A binder for this site has to solve two problems at once. The target, an Imm33-like domain-containing protein from bacteria, offers a greasy surface of leucine, phenylalanine, tyrosine and proline, which rewards close packing. Around that surface sit acids, arginines and histidines, which punish a misplaced charge or an unmet polar group. The binder is a nanobody, and its three variable loops (CDRs) do most of the reaching.

Every structure and every change in binding described here is computed by a model; none has been observed in an experiment.

Both chains are numbered sequentially from their first residue, not by an antibody scheme.

Target sequence: MTQPVLLGASRSIIDGSAEWPIHGLRHRAEGQTSGWYVWSGELSDADDFFQPWHHEHFLEQWPELAHLLDLPPGSRFLVAPGHEDHWEDPALLDV

Starting nanobody, the first parent sequence: QVQLVESGGGLVQAGGSLRLSCAASGRTDPSDPMGWFRQAPGKEREFVAVVIQSGGRDDYAHSVKGRFTISRDNAKNTVYLQMNSLKPEDTAVYYCAVFRVKLNHPLTIYWGQGTQVTVSS

Structure prediction before any mutation:
Amino acid sequence: MTQPVLLGASRSIIDGSAEWPIHGLRHRAEGQTSGWYVWSGELSDADDFFQPWHHEHFLEQWPELAHLLDLPPGSRFLVAPGHEDHWEDPALLDV
Amino acid sequence: QVQLVESGGGLVQAGGSLRLSCAASGRTDPSDPMGWFRQAPGKEREFVAVVIQSGGRDDYAHSVKGRFTISRDNAKNTVYLQMNSLKPEDTAVYYCAVFRVKLNHPLTIYWGQGTQVTVSS
Repeated sequence: MTQPVLLGASRSIIDGSAEWPIHGLRHRAEGQTSGWYVWSGELSDADDFFQPWHHEHFLEQWPELAHLLDLPPGSRFLVAPGHEDHWEDPALLDV
Repeated sequence: QVQLVESGGGLVQAGGSLRLSCAASGRTDPSDPMGWFRQAPGKEREFVAVVIQSGGRDDYAHSVKGRFTISRDNAKNTVYLQMNSLKPEDTAVYYCAVFRVKLNHPLTIYWGQGTQVTVSS
């Protein structure tokens, strides 16, 4: 049974200092990676902006976001207090 | 062109310790995270640990936390896995990994050839 165990997350997501809104996008899963990238605030293309992080630890720290990880590859989300939006972006599957 | 060479595997009795090493060469970025996975016979490859360059957190699978310690020597571009209190269920081929984590690209893992760890009861 294969299950994805890693996602990419910004440092603020990992250390718990994230400020709303929280964003996600999902590329195709690959082996042990789910395809998810999760971040807060302004997106950066710095080489160290995202880091690999275990899904189990993400779910422990961000239980309110757990249901979003069930969205299929090609999904995006944006979450803030009292607000949750998600939609499809097929371009994410062509990377 | 990333090359990962693992060493340090072997046969050890339960309760013993081993230290794995993995030297990275070729086209690597010092900021790329490095880590370890393992694959036991008849099982899928599973995450063990990852070490993050400065400012991040190391991460461990629940099954090894407290017994295994990952570390990195940036000068040698080498990652280590100290495995203490080994159990027969730790028996597996251990694979070194380098992660490419960059927006607009799938999170990609580059694998080493693996080193066998066998823990006898």

### Trial 1: V101S

Val101 sits in CDR3, where it packs on the target's Tyr37, Phe50, Gln51 and Pro52. The substitution swaps a greasy side chain for a small polar one. Will V101S let the binder engage the target more strongly, as predicted?

Result: No, less strongly, the model predicts. Ser101 still packs on target Tyr37, and its side chain hydrogen-bonds to the backbone of Phe50, but the packing on Phe50, Gln51 and Pro52 is gone. Probably serine is too small and polar to replace valine's greasy contact. The parent sequence stays.

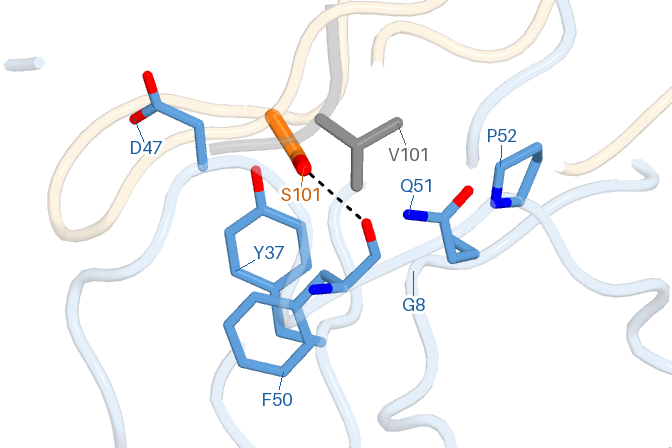
V101S, with the old side chain in gray, the new one in orange and target residues, including Tyr37, Phe50 and Pro52, in blue. In every panel, a dashed line is a polar contact in that particular model; the text counts only contacts that most of the models share.

### Trial 2: P106M + T108I

Both residues lie late in CDR3. Pro106 packs on the target's Val95, while Thr108 makes only slight contact with Glu30. How would you characterise the predicted impact of P106M + T108I on the bound state?

Result: The bound state is predicted to be strongly destabilised. The model finds no placement it trusts for this variant, so there are no new contacts to read. The pair was tried together, so the blame can't be assigned to either one. The parent sequence stays.

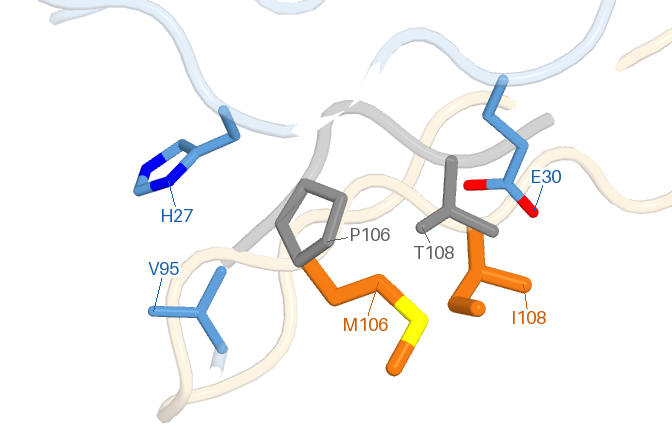
P106M and T108I, laid onto the earlier design's pose, near target His27, Glu30 and Val95.

### Trial 3: F99Y + L107R

Two more CDR3 residues change. Phe99 packs on the target's Leu6 and Pro52. Leu107 packs on Leu7 and Thr33, and its backbone hydrogen-bonds to Thr33. Sort F99Y + L107R into one of three predicted bins: stronger binder, weaker binder, or no change.

Result: Weaker binder, by a large predicted margin. Again the model settles on no reliable pose. A likely contributor is arginine's charge, which is costly to bury against a leucine, though the trial doesn't separate it from the tyrosine. The parent sequence stays.

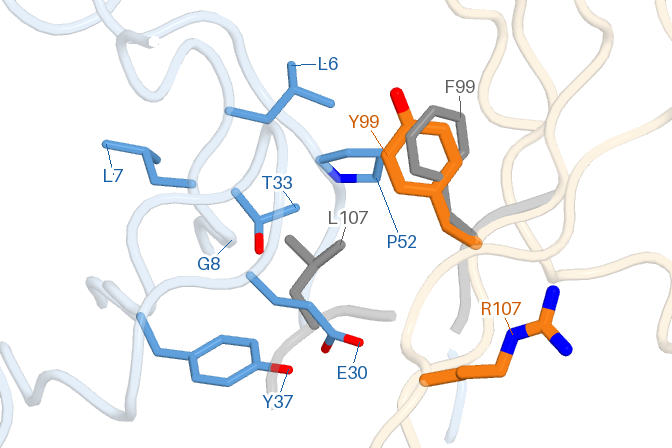
F99Y and L107R, laid onto the earlier design's pose, near target Leu6, Leu7, Thr33 and Pro52.

### Trial 4: D29G + P33N

Both residues are in CDR1. Asp29 sits close to the target's Asp47, a pairing of like charges, and Pro33 packs on Pro52. Does the D29G + P33N variant weaken or strengthen the predicted association of the binder with the target?

Result: It is predicted to weaken it. Gly29 has no lasting contact with the target, while Asn33 still packs on Pro52. Elsewhere, the binder's Pro106 gains packing on Glu30 and its Glu44 loses packing on Thr2. Removing the like charge brings no predicted benefit here, and the contacts don't say why. The parent sequence stays.

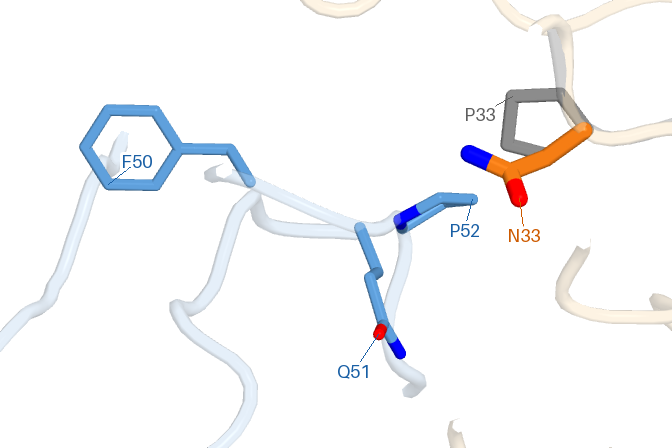
P33N, near target Phe50, Gln51 and Pro52.

### Trial 5: K102R + H105E

Lys102 and His105, both in CDR3, each hydrogen-bond through the backbone to the target's Tyr37. Classify the predicted effect of K102R + H105E on interface affinity: enhancing, neutral, or detrimental?

Result: Enhancing, the model predicts. Both backbone bonds to Tyr37 survive. The side chain of Arg102 now also forms a salt bridge with target Asp47 and hydrogen-bonds to that residue's backbone. Nearby, the binder's Leu103 gains contacts with Leu25, His27 and Tyr37. The opposite charges of Arg102 and Asp47 probably help, but glutamate's share is unknown. Both substitutions carry forward into the new parent sequence.

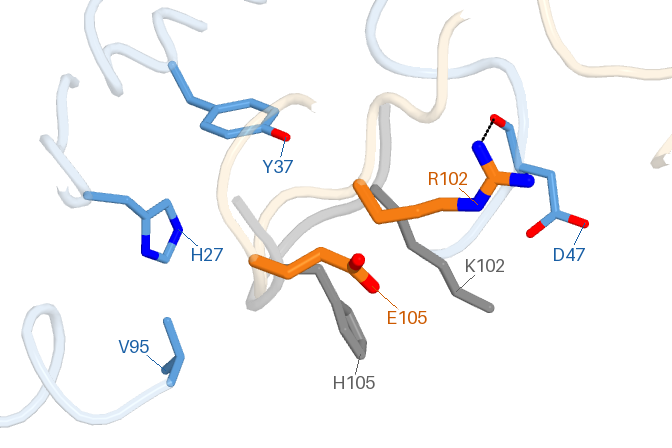
K102R and H105E, near target His27, Tyr37, Asp47 and Val95.

### Trial 6: F99A

Phe99 returns, this time alone. In the parent sequence it packs on the target's Leu6 and Pro52. Could you be kind and say whether after F99A the binder is predicted to attach to the target better than before?

Result: No, it is predicted to attach less well. Ala99 only grazes Pro52, and the binder's Leu107 loses its own packing on Pro52. The likely reason is size: alanine is too small to fill phenylalanine's place. The parent sequence stays.

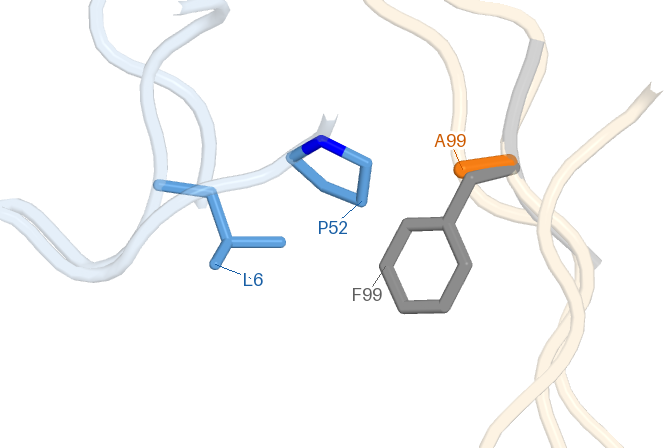
F99A, near target Leu6 and Pro52.

### Trial 7: I52H

Ile52, in CDR2, packs on the target's Gln51. Will I52H let the binder engage the target more strongly, according to the model?

Result: No, less strongly, it predicts. His52 packs on both Gln51 and Pro52, and the binder's Gly55 gains a backbone hydrogen bond to Arg11. On contacts alone this looks like a gain, so they don't explain the result. The parent sequence stays.

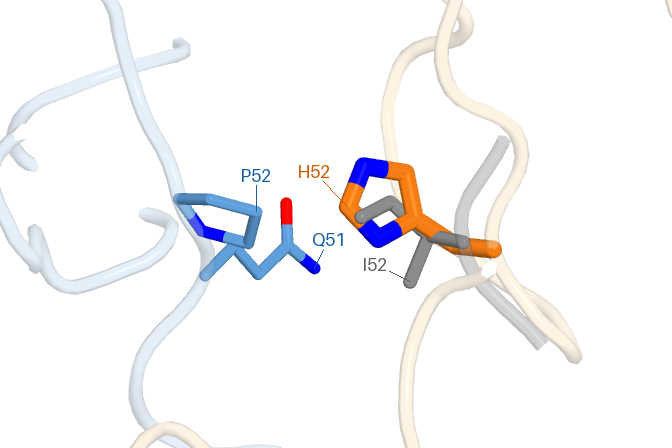
I52H, near target Gln51 and Pro52.

### Trial 8: D59T + L107S

Asp59, in CDR2, hydrogen-bonds to the target's His57. Leu107, in CDR3, packs on Leu7, Thr33 and Pro52, with backbone hydrogen bonds to Thr33 and Tyr37. How would you characterise the predicted impact of D59T + L107S on the bound state?

Result: The bound state is predicted to be strongly destabilised, with no dependable pose. Serine offers little greasy surface for Leu7 and Pro52, which may matter, but the loss of aspartate's charge could too. The parent sequence stays.

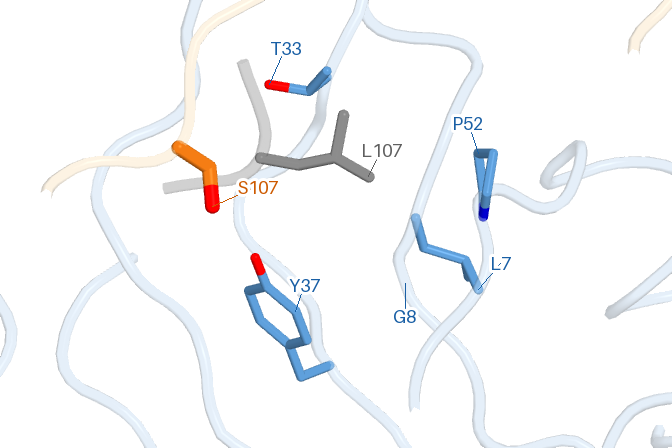
L107S, laid onto the earlier design's pose, near target Leu7, Thr33, Tyr37 and Pro52.

### Trial 9: L103D + L107F

In CDR3, Leu103 packs on the target's Leu25, Tyr37, Trp39, Leu43 and Phe50, and its backbone bonds to His27. Leu107 has the contacts described in trial 8. Sort L103D + L107F into one of three predicted bins: stronger binder, weaker binder, or no change.

Result: Weaker binder, the model predicts. Asp103 keeps the His27 bond but loses its packing on Leu25 and Trp39. Phe107 touches more of the target, adding Leu6, Gly8 and Tyr37, but loses its backbone bond to Thr33. A charged aspartate among greasy residues is a plausible cost, though phenylalanine may share the blame. The parent sequence stays.

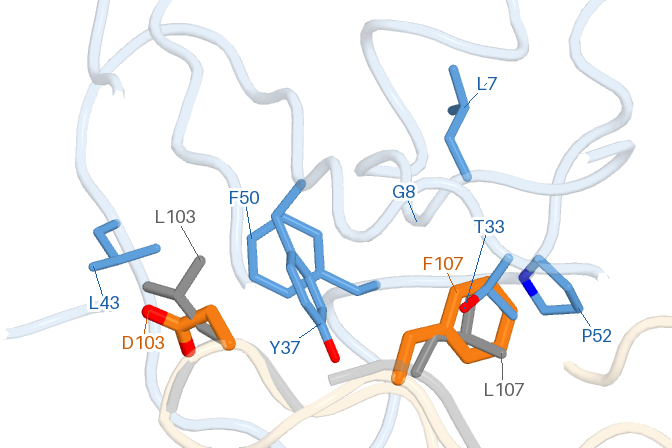
L103D and L107F, near target Leu7, Tyr37, Leu43, Phe50 and Pro52.

### Trial 10: P106Q

Pro106 now packs on the target's His27, Glu30 and Val95. Does the P106Q variant weaken or strengthen the predicted association of the binder with the target?

Result: It is predicted to do neither. Gln106 packs on Arg28 instead, and contacts nearby reshuffle: the binder's Leu103 gives up Leu25 and His27 but gains Asp45. Gains and losses may roughly cancel. With no clear advantage, the substitution isn't adopted.

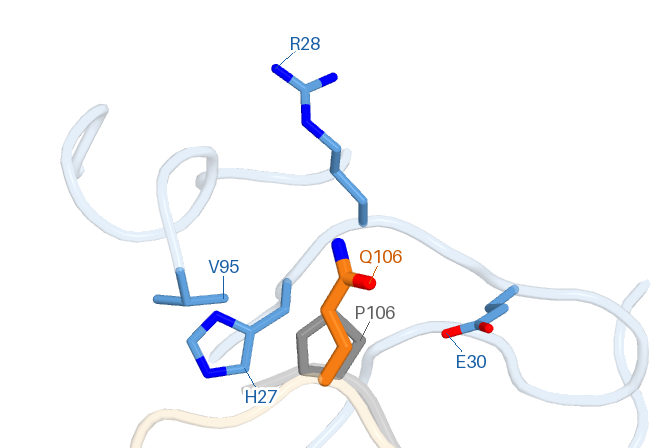
P106Q, near target His27, Arg28, Glu30 and Val95.

### Trial 11: P33K + R102V

Pro33, in CDR1, packs on the target's Pro52. Arg102, in CDR3, holds the salt bridge with Asp47. Classify the predicted effect of P33K + R102V on interface affinity: enhancing, neutral, or detrimental?

Result: Detrimental, and by a large predicted margin. The model offers no pose worth trusting. Valine has no charge to pair with Asp47, a likely part of the loss, though Lys33 may contribute as well. The parent sequence stays.

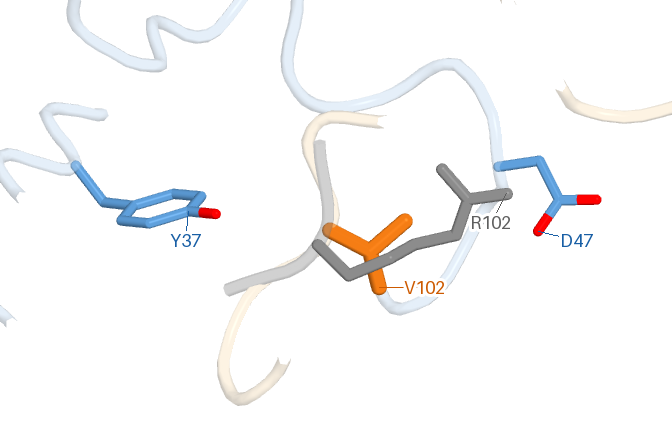
R102V, near target Tyr37 and Asp47.

### Trial 12: D29H

Asp29, in CDR1, still sits beside the target's Asp47 with the same charge. Could you be kind and say whether after D29H the binder is predicted to attach to the target better than before?

Result: No, it is predicted to attach less well. His29 makes only glancing contact with Asp47. Relieving the apparent repulsion doesn't help in the model, and the contacts don't show why. The parent sequence stays.

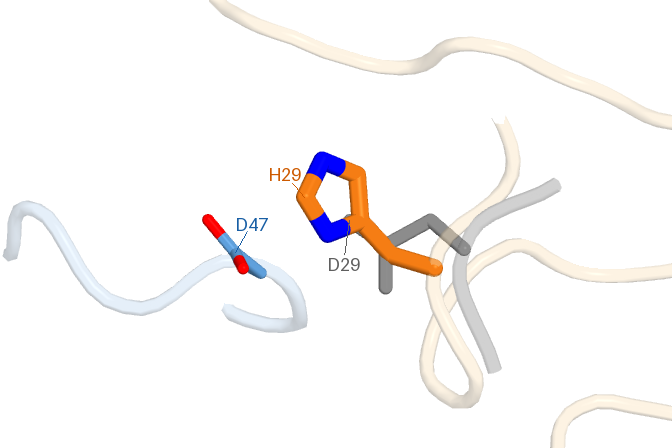
D29H, near target Asp47.

### Trial 13: R100M

Arg100, in CDR3, has only marginal contact with the target's Tyr37. Will R100M let the binder engage the target more strongly, by the model's reckoning?

Result: No, far less strongly, it predicts. Met100 has no lasting contact. The binder's Arg102 loses its side-chain hydrogen bond to the backbone of Asp47, while its Ile52, Asp59 and His62 gain contacts. These modest shifts don't account for so large a drop. The parent sequence stays.

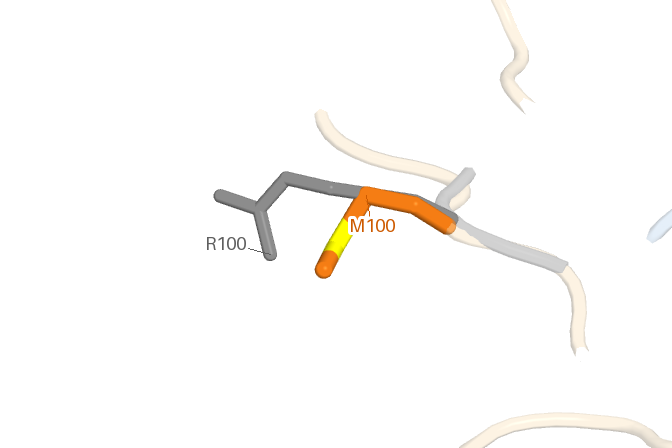
R100M, with no target residue close enough to be drawn.

### Trial 14: R57I + L103G

Arg57, in CDR2, packs on the target's Ile14 and Gln51, and its side chain hydrogen-bonds to Gln51 and to the backbone of Pro52. Leu103 has the broad greasy contact seen in trial 9. How would you characterise the predicted impact of R57I + L103G on the bound state?

Result: The bound state is predicted to be stabilised. Ile57 has no steady contact, and Gly103 keeps only its backbone bond to His27. The binder's Asp59 gains packing on Trp53, and Glu105 gains a backbone bond to His27. So much contact is lost that the list doesn't explain the gain, nor show which substitution brings it. Both carry forward.

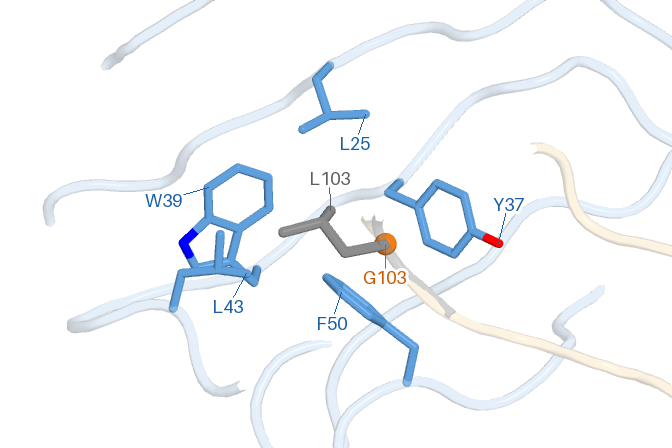
L103G, near target Leu25, Tyr37, Trp39, Leu43 and Phe50.

### Trial 15: L107D

Leu107 packs on the target's Leu7, Thr33 and Pro52, with a backbone bond to Tyr37. Here it changes alone. Sort L107D into one of three predicted bins: stronger binder, weaker binder, or no change.

Result: Weaker binder, by a large predicted margin, with no credible pose. Aspartate's charge is probably a poor fit against leucine and proline. The parent sequence stays.

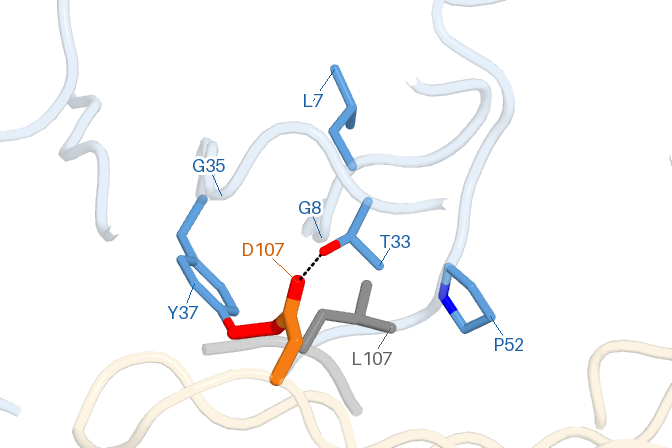
L107D, near target Leu7, Thr33, Tyr37 and Pro52.

### Trial 16: S54K

Ser54, in CDR2, hydrogen-bonds through its backbone to the target's Arg11. Does the S54K variant weaken or strengthen the predicted association of the binder with the target?

Result: It is predicted to strengthen it. Yet Lys54 only brushes Arg11, a residue of like charge, and the backbone bond is gone. The contacts don't explain the improvement. The substitution carries forward.

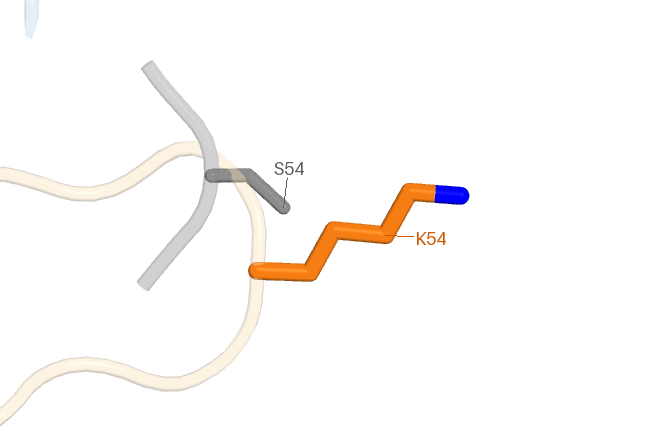
S54K, with the old binder laid onto the new pose and no target residue close enough to be drawn.

### Trial 17: P33I + G103F

Pro33 packs on the target's Pro52, and Gly103 bonds to His27 through its backbone. Classify the predicted effect of P33I + G103F on interface affinity: enhancing, neutral, or detrimental?

Result: Detrimental, by a large predicted margin. Ile33 packs on Gln51 and Pro52, and Phe103 on Tyr37, Leu43, Asp45 and Phe50, but the binder's Glu105 loses its bond to His27. More packing doesn't mean a better prediction here, and the contacts leave the drop unexplained. The parent sequence stays.

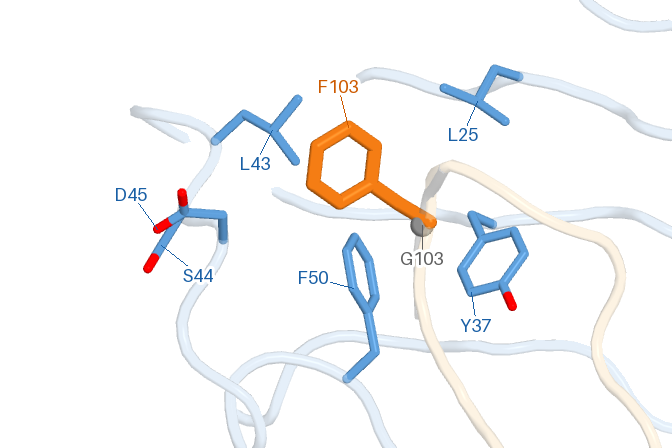
G103F, near target Tyr37, Leu43, Asp45 and Phe50.

### The final design

The overall best is the design from trial 16, carrying S54K, R57I, K102R, L103G and H105E. It is predicted to bind far better than the starting nanobody.

Final nanobody sequence: QVQLVESGGGLVQAGGSLRLSCAASGRTDPSDPMGWFRQAPGKEREFVAVVIQKGGIDDYAHSVKGRFTISRDNAKNTVYLQMNSLKPEDTAVYYCAVFRVRGNEPLTIYWGQGTQVTVSS

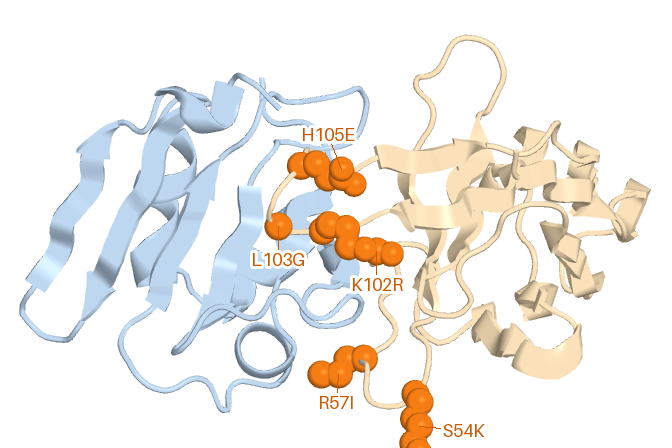
The whole final complex, with the target in pale blue, the binder in pale orange and the side chains that differ from the start as orange spheres.

### What this target wants from a binder

The predictions favor a greasy CDR3 core. Position 107 wants leucine: aspartate alone is predicted to be very costly, and arginine, serine and phenylalanine all lose in company with other changes. Position 99 wants a large aromatic side chain against Leu6 and Pro52, since alanine falls short; tyrosine was tried only alongside L107R. Position 101 favors valine over serine, and position 52 isoleucine over histidine.

Charge pays where it finds a partner. Arginine at 102 faces the target's Asp47, and both trials that change this position agree with keeping it there, though each includes a second substitution. Arg100 is also worth keeping, for reasons the contacts don't reveal.

Some preferences defy simple contact counting. Asp29 is favored despite its like-charged neighbor. Glycine at 103 and isoleucine at 57 win as a pair, and lysine at 54 wins alone. Proline at 33 outlasts asparagine, lysine and isoleucine, though never in a clean single test. Position 106 looks tolerant, with glutamine about equal to proline.

What to avoid, then, is a charge at 107, a shrunken side chain at 99, and the assumption that more contact at 103 means tighter predicted binding.